Designing a minibinder against an XRE-family helix-turn-helix protein

This site poses a problem of mixed chemistry. Patches of aromatic and aliphatic side chains lie among charged groups, amides and exposed backbone, so a binder has to cover the greasy surface without leaving polar atoms buried and unpaired. The target is a DNA-binding transcriptional regulator from Eubacteriales with an XRE-family HTH domain, and the binder is a 69-residue design with two helices. All structures and binding outcomes here are predictions, with no experiment behind them.

Target sequence: MNFDYKLMGRRIKQRRKELKISQSEFAEKLGISNNHLSAIENGHEKPSFDLFIRICEELKVTSDALTLGAMNTNNPPQQIIDNLKLCSKRDMDIVHRIIEILIQNPEE

Starting binder: SPPPLAPAVVALVESAIYILKNRAILADMRIGDHEKEGSEGALARAEELKGKNRHRERSVAELREMLAN

The two are predicted to dock like this:
């Protein structure tokens, strides 16, 4: 599976600029060199996991906003739950399988 | 042929794919950390995480197949 660290780096840079934080100021906040942050923002290096979590915290975003970008659709959970009450047996079997798949693939 | 999936079910399938892909990228960063460390235990952990990512990849393929029908 190919992961797109160039797009992630662009999203990091864009969000940093939205918060009006210079690259050097952000590197200082993260405790890394300007060159290291530049390499991350350009996608030439992937961050360590701990550094990535710190980046999310400092940029005030969840990890998916940086790793994947915003979803094209925002599906509110309550509206989804209400609509599931109208589902066919086939639809409910699929929902049960989705739940099983998520259980089989937990967070680390 | 079967009827189209209800829109709420399509949204849940898409959300599950999104969740699994995000988890896979986070695991890839942990794999990189373990490979950089390089001890026998770290490399074993990296291989375990790669196996979990292969499982996530198969799960994403199954979810995508649900949308194709």
């Amino acid at each position: 599976m190919n992961f797109d660290y160039k797009l992630m780096g662009r999203r990091i840079k864009q969000r940093r600029k939205e918060l009006k934080i210079s690259q050097s100021e952000f590197a200082e906040k993260l405790g890394i060199s300007n060159n290291h942050l530049s390499a991350i923002e350009n996608g030439h290096e992937k961050p360590s996991f701990d550094l990535f979590i710190r980046i999310c915290e400092e940029l005030k975003v969840t990890s998916d906003a940086l790793t994947l970008g915003a979803m094209n659709t925002n599906n509110p959970p309550q509206q989804i739950i209400d609509n599931l009450k109208l589902c066919s047996k086939r639809d409910m079997d699929i929902v049960h399988r989705i739940i099983e798949i998520l259980i089989q693939n937990p967070e680390e | 042929s079967p009827p189209p999936l209800a829109p709420a079910v399509v949204a849940l399938v898409e959300s599950a794919i999104y969740i699994l892909k995000n988890r896979a990228i986070l695991a890839d960063m942990r794999i990189g950390d373990h490979e950089k460390e390089g001890s026998e235990g770290a490399l074993a952990r990296a291989e375990e995480l790669k196996g979990k990512n292969r499982h996530r990849e198969r799960s994403v393929a199954e979810l995508r197949e649900m949308l194709a029908n």

The binder's first helix makes most of the contacts, running from the target's C-terminal helices to the aromatic cluster of target Phe3, Tyr5, Phe49 and Phe52. Its second helix covers the target's C-terminal end. Each mutant is made from, and compared with, the working design, meaning the best one so far. Substitutions are always in the binder.

Mutant 1. M29F replaces a first-helix methionine that nestles among target Tyr5, Met8, Phe49 and Phe52. Under M29F, predicted affinity for the target goes down. The mutant has no reliably modelled binding mode, so there are no new contacts to inspect. A flexible methionine can probably adapt to this cluster in a way that a rigid ring cannot.

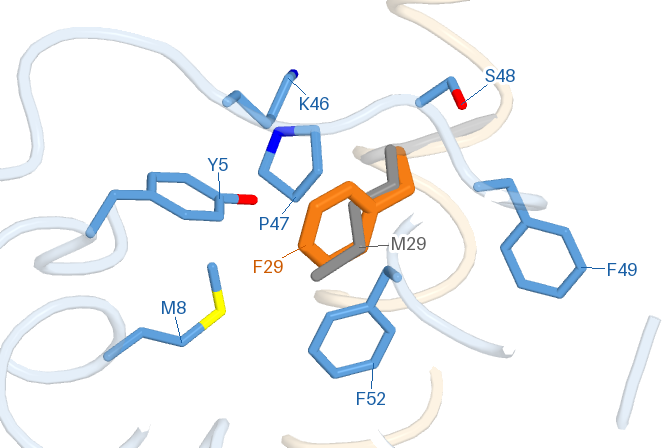
M29F beside target Tyr5, Met8, Phe49 and Phe52, with the old side chain in gray, the new one in orange and target residues in blue. The close-ups each come from a single predicted structure, whose polar contacts are dashed; some don't hold up in repeat predictions, and the text doesn't count them.

Mutant 2. L20M, R23M and M29S come together in the first helix. Leu20 touches target Leu102 and Asn105, Arg23 hydrogen-bonds to the target's Asn105 backbone and lies against Pro106 and Glu107, and Met29 sits in the aromatic cluster. Here's what the trio does in the model: it lowers affinity. Again the binder cannot be placed with confidence. Serine may leave the cluster underfilled, and methionine cannot reproduce arginine's hydrogen bond, but no single substitution can be blamed.

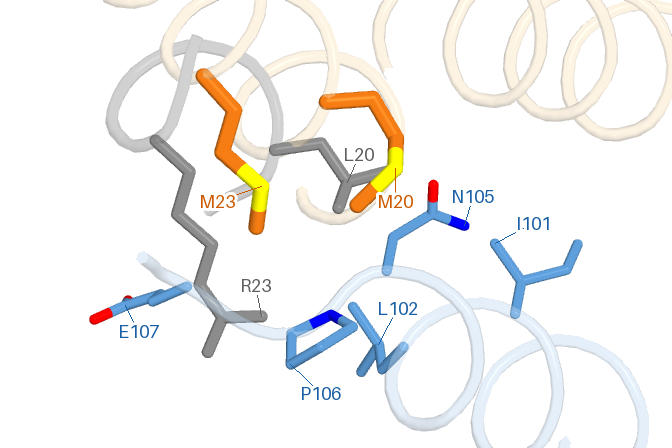
R23M and L20M near target Leu102, Asn105, Pro106 and Glu107.

Mutant 3. N69D changes the binder's last residue, which only grazes target Arg90. With N69D, the predicted interaction is essentially undisturbed. Aspartate stays just as marginal and forms no salt bridge, perhaps because a chain end is too loose to hold one. The starting binder remains the working design.

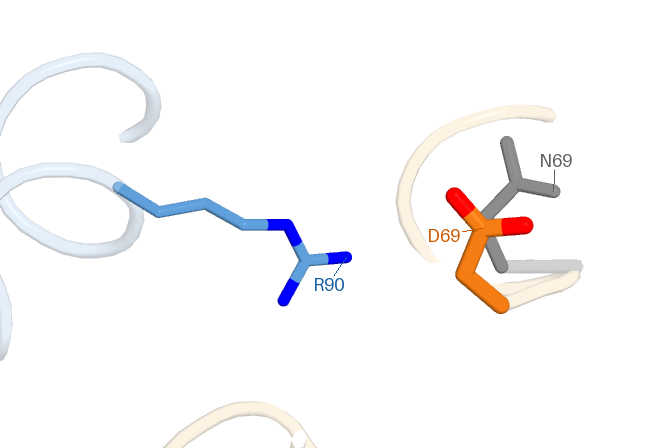
N69D near target Arg90.

Mutant 4. P3E alters the N-terminal loop, where Pro3 hydrogen-bonds through its backbone to target Arg90. In silico, P3E should not appreciably alter affinity for the target. Glutamate keeps the same bond, which suggests that the main chain matters more here than the side chain.

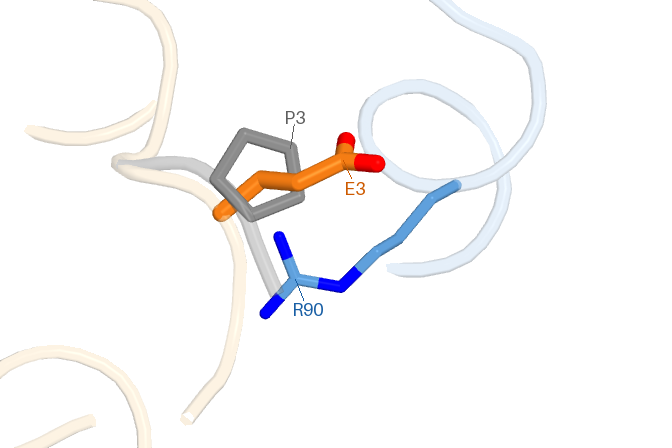
P3E beside target Arg90.

Mutant 5. L20I swaps the leucine touching target Leu102 and Asn105 for its isomer. Under L20I, computed affinity holds roughly steady. Isoleucine keeps Leu102 but leaves Asn105, while binder Ala16 and Ile19 also reach Leu102 and binder Arg56 loses its backbone bond to Asn105. These gains and losses may simply cancel.

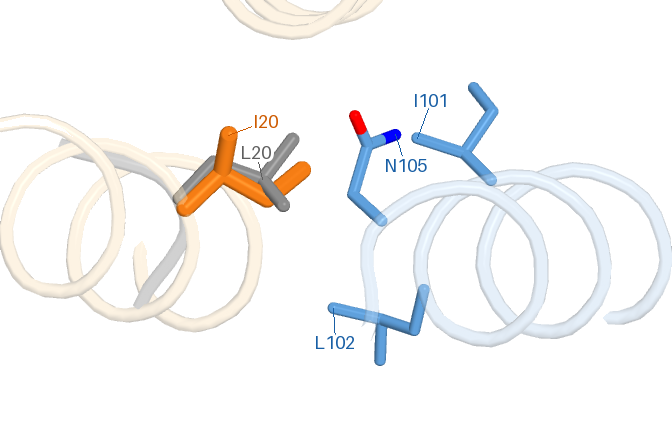
L20I with target Ile101, Leu102 and Asn105.

Mutant 6. R30I replaces a first-helix arginine lying against target Phe49 and Glu108. Here's what R30I is expected to do: it keeps affinity about the same. Isoleucine touches both residues too. Arginine was making no salt bridge with Glu108, so its hydrocarbon stem was probably the useful part.

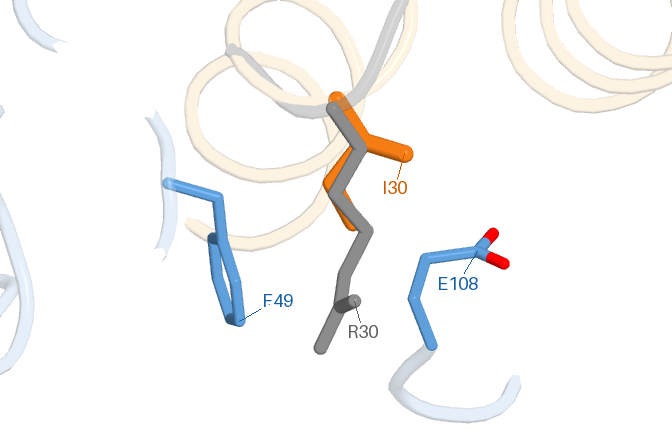
R30I next to target Phe49 and Glu108.

Mutant 7. V13A trims a first-helix valine that rests on target Ile98. The modelled interaction is largely undisturbed by V13A. Alanine scarcely reaches Ile98, but binder Leu63 now does. Other hydrophobic contacts come and go, which suggests that neighbors can compensate for the missing methyl groups.

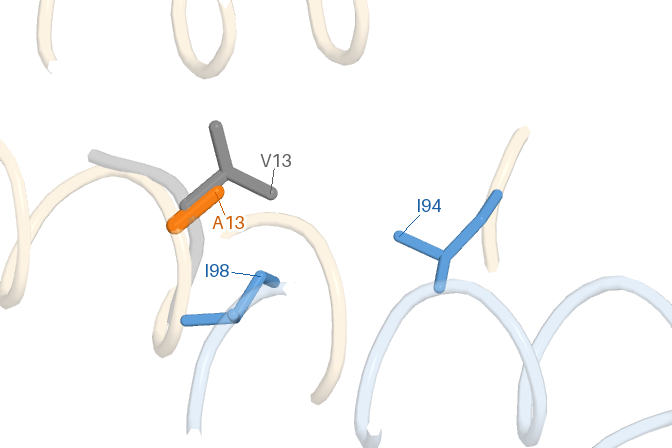
V13A facing target Ile94 and Ile98.

Mutant 8. D28F replaces a first-helix aspartate that touches target Phe3, hydrogen-bonds to Tyr5 and forms a salt bridge with Lys46. In silico, D28F should lower affinity for the target. No dependable complex emerges. Aromatic neighbors might seem to invite a ring, but phenylalanine can make neither polar interaction, which is the likely cost.

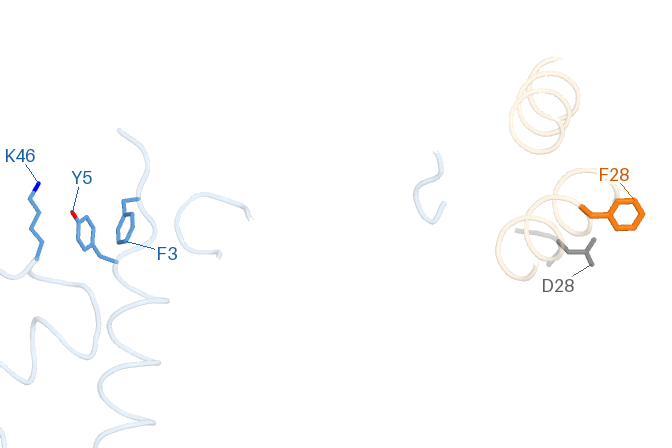
D28F with target Phe3, Tyr5 and Lys46.

Mutant 9. H55R changes a second-helix histidine that touches target Gln104 and hydrogen-bonds to Asn105. Under H55R, predicted affinity holds about steady. Arginine bonds to the Gln104 backbone and leans on Asn105, apparently an even exchange of one polar contact for another.

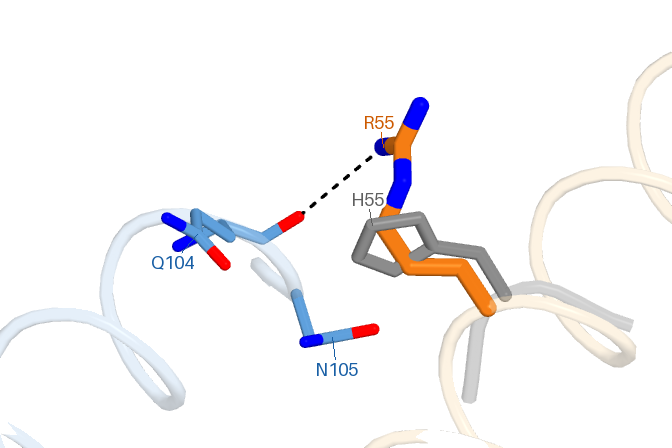
H55R beside target Gln104 and Asn105.

Mutant 10. N22H replaces a first-helix asparagine that hydrogen-bonds to target Ser63 and Thr67 and touches Asp64. Here's what N22H does in the prediction: it leaves affinity much as it was. Histidine preserves those bonds and extends to target Leu68, while binder Leu26 loses touch with Ser63. Either side chain seems able to satisfy the hydroxyls, and the working design is still the starting one.

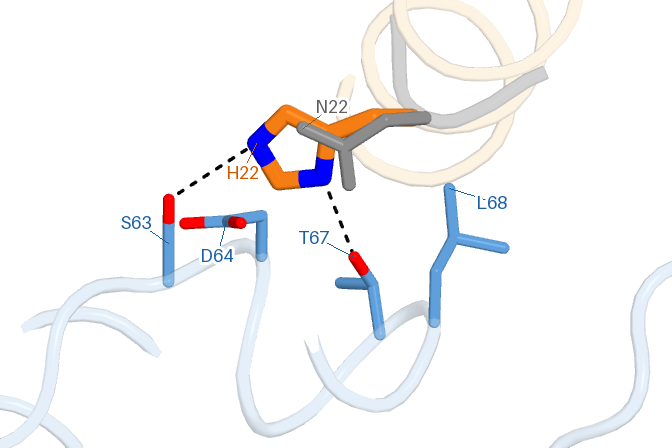
N22H among target Ser63, Asp64, Thr67 and Leu68.

Mutant 11. L12R puts a charge in the first helix where leucine contacts target Ile80, Leu84 and Val95. Due to L12R, the predicted interaction is reinforced, and this mutant becomes the working design. Arginine only brushes target Ile98, and binder Leu5 picks up target Arg90. These contacts do not explain the gain, since leucine's hydrophobic packing is lost with little visible in return.

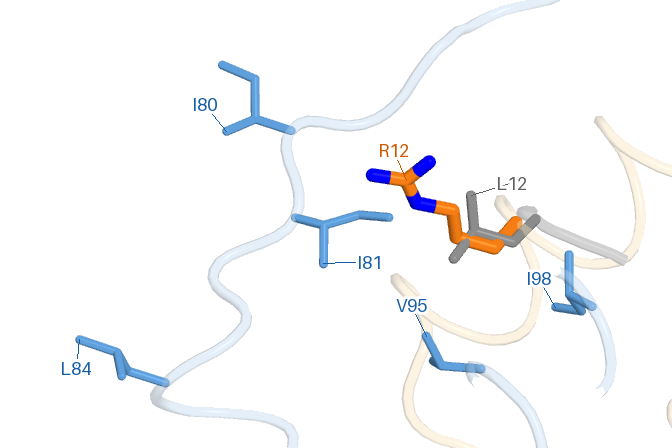
L12R near target Ile80, Ile81, Leu84, Val95 and Ile98.

Mutant 12. A6S adds a hydroxyl to a loop alanine that lies just within reach of target Asp91. In silico, A6S should make little difference to affinity. Serine remains at the fringe and forms no hydrogen bond with Asp91, so it is not retained.

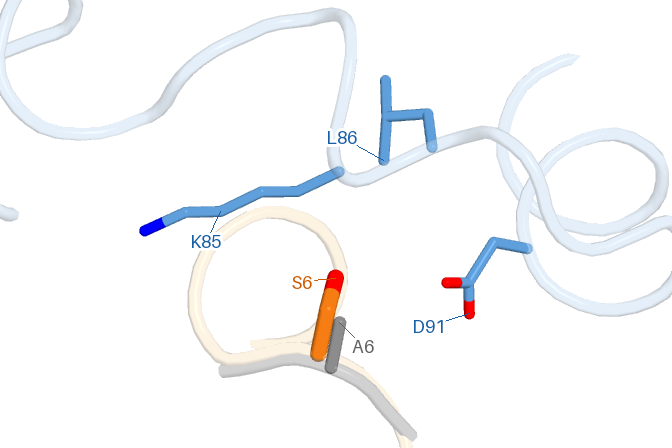
A6S near target Lys85, Leu86 and Asp91.

Mutant 13. D28Y returns to the aspartate that lies against target Phe3 and Tyr5, bonding to Tyr5 and pairing with Lys46. Under D28Y, predicted affinity goes down sharply. The model cannot settle on a bound arrangement, so a hydroxyl does not rescue the ring. Both aromatic replacements add bulk and remove the charge, and either effect could be responsible.

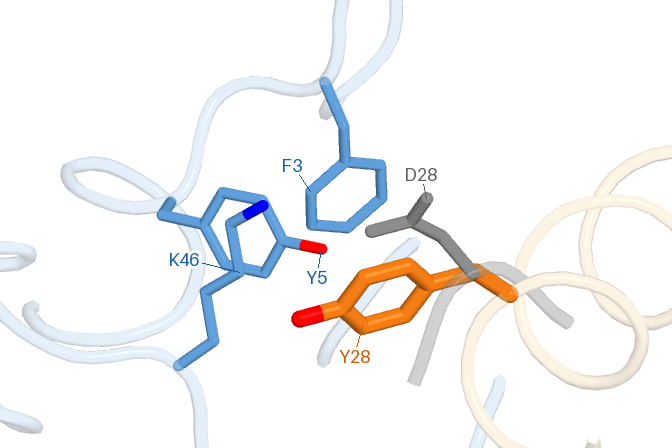
D28Y with target Phe3, Tyr5 and Lys46.

Mutant 14. Y18R replaces a first-helix tyrosine that hydrogen-bonds to target Asp64 and lies against it and Leu68. Here's what Y18R is predicted to do: it raises affinity. Arginine forms a salt bridge with Asp64, donates hydrogen bonds to the target backbone at Asp64 and Gly69, and touches Leu68 and Met71. Its guanidinium probably suits this cluster of oxygen atoms better than a lone hydroxyl, while its stem preserves the packing. Y18R joins L12R in the working design.

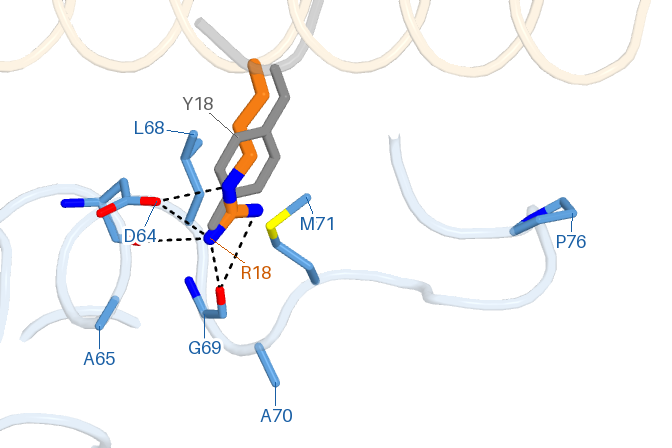
Y18R with target Asp64, Leu68, Gly69 and Met71.

Mutant 15. E14R reverses the charge of a first-helix glutamate that only skims target Asn75. Due to E14R, the computed interaction is strengthened, and the substitution is carried forward. Arginine is equally peripheral in this model, so direct contacts offer no explanation. A longer-range electrostatic effect is one possibility.

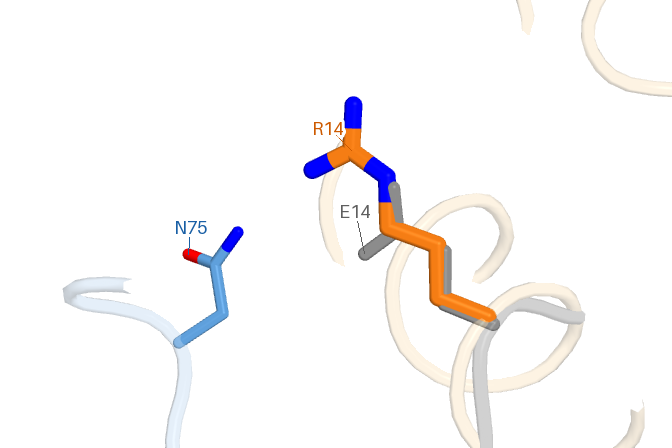
E14R near target Asn75.

Mutant 16. S59Y enlarges a second-helix serine that hydrogen-bonds to target Asn105. In silico, S59Y should leave affinity about where it is. Tyrosine lies along target Ile101 and Asn105 and bonds to Gln104, but binder His55 and Arg56 give up contacts with Asn105, and binder Glu62 leaves Ile101. The ring seems to gain only what it takes from its neighbors, and serine stays.

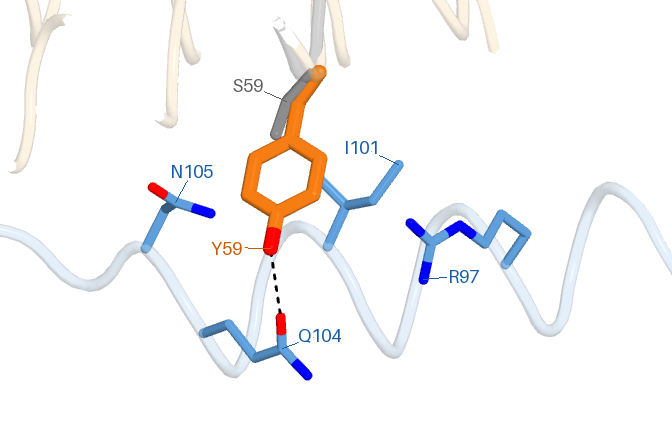
S59Y among target Arg97, Ile101, Gln104 and Asn105.

Mutant 17. A6S is now tried with the three added arginines in place, where Ala6 sits at the edge of target Lys85 and Asp91. Under A6S, expected affinity holds roughly steady. Serine again makes only glancing contact with Asp91, probably too little to matter, and the working design is unchanged.

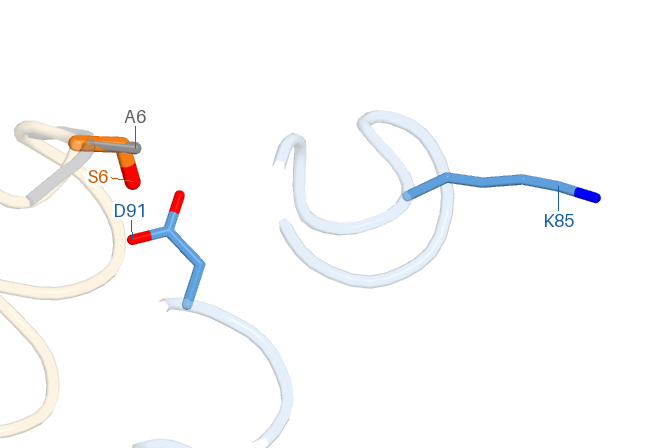
A6S near target Lys85 and Asp91.

Mutant 18. A6S, V13A and H55Q are combined. Ala6 borders target Lys85 and Asp91, Val13 rests on target Ile98, and His55 hydrogen-bonds to target Asn105. Here's what the combination does in the model: it raises affinity, and all three enter the working design. Ser6 now hydrogen-bonds to Asp91, while Ala13 and Gln55 hardly reach their partners. Binder Ala8 gains target Leu84 and binder Arg12 gains target Val95, so the smaller residue 13 may let the helix settle differently. The credit cannot be divided, because A6S and V13A were neutral alone and H55Q was never tested separately.

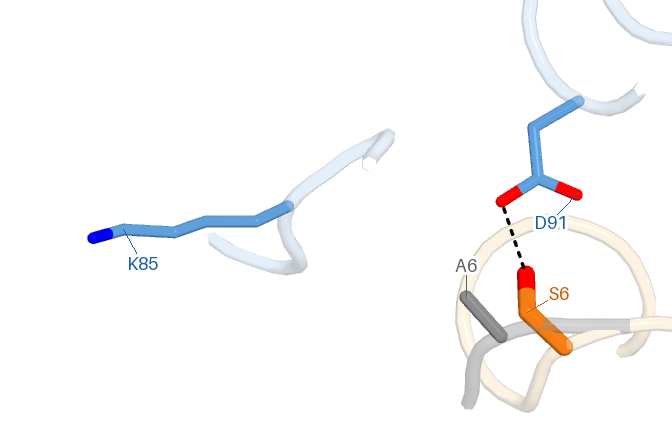
A6S, one of this mutant's substitutions, with target Lys85 and Asp91.

Mutant 19. V9W replaces a first-helix valine that sits against target Asp91 and Ile94. Due to V9W, the predicted interaction is severely undermined. Tryptophan touches Asp91 and Val95, and although some contacts appear elsewhere, binder Ala8, Arg12 and Ala16 lose target Leu84, Val95 and Leu102, respectively. The indole probably wedges this stretch of helix away from the target, and Val9 is kept.

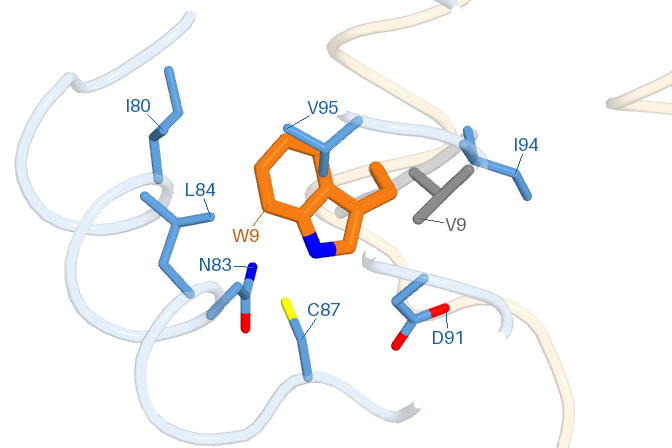
V9W among target Leu84, Asp91, Ile94 and Val95.

The best design overall is mutant 18, which carries A6S, L12R, V13A, E14R, Y18R and H55Q. It is predicted to bind far better than the starting binder, and its interface is modelled with confidence.

Final binder: SPPPLSPAVVARARSAIRILKNRAILADMRIGDHEKEGSEGALARAEELKGKNRQRERSVAELREMLAN

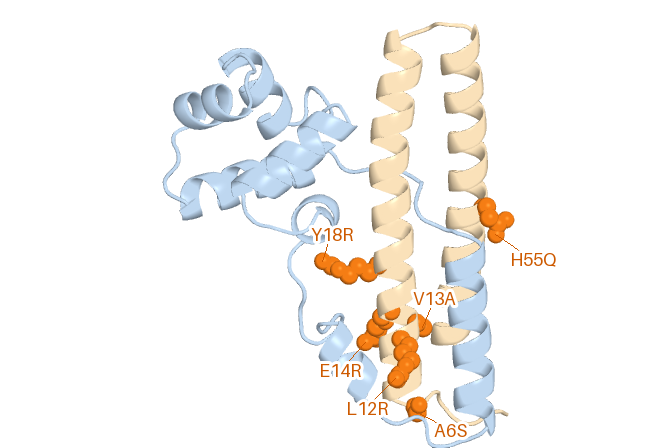
The final complex, with the target in pale blue, the binder in pale orange and the side chains that differ from the start as orange spheres.

In this final model, binder Arg12 hydrogen-bonds to the target backbone at Ile81 and Leu84 while lying against Ile81, Leu86 and Val95, and binder Arg14 bonds to target Asn74. Neither arrangement appeared when these arginines were introduced, so they are only tentative explanations for the earlier gains.

The predictions favor a binder anchored by its first helix. At the target's aromatic cluster they favor a flexible, hydrophobic Met29 and a small, acidic Asp28 paired with target Tyr5 and Lys46, with the untested Ile25 and Leu26 packed alongside. Binder position 22 does well with asparagine or histidine facing target Ser63 and Thr67. Arginine is favored at 18, where it meets target Asp64 and backbone oxygens, and for less certain reasons at 12 and 14. Toward the target's C-terminal helix, compact aliphatic residues suit binder positions 9, 13 and 20, with Ser6 able to reach target Asp91. Positions 3, 30, 55, 59 and 69 tolerate the alternatives tried. The changes to avoid are aromatic rings at 28 or 29, tryptophan at 9, and altering Leu20, Arg23 and Met29 together as in mutant 2.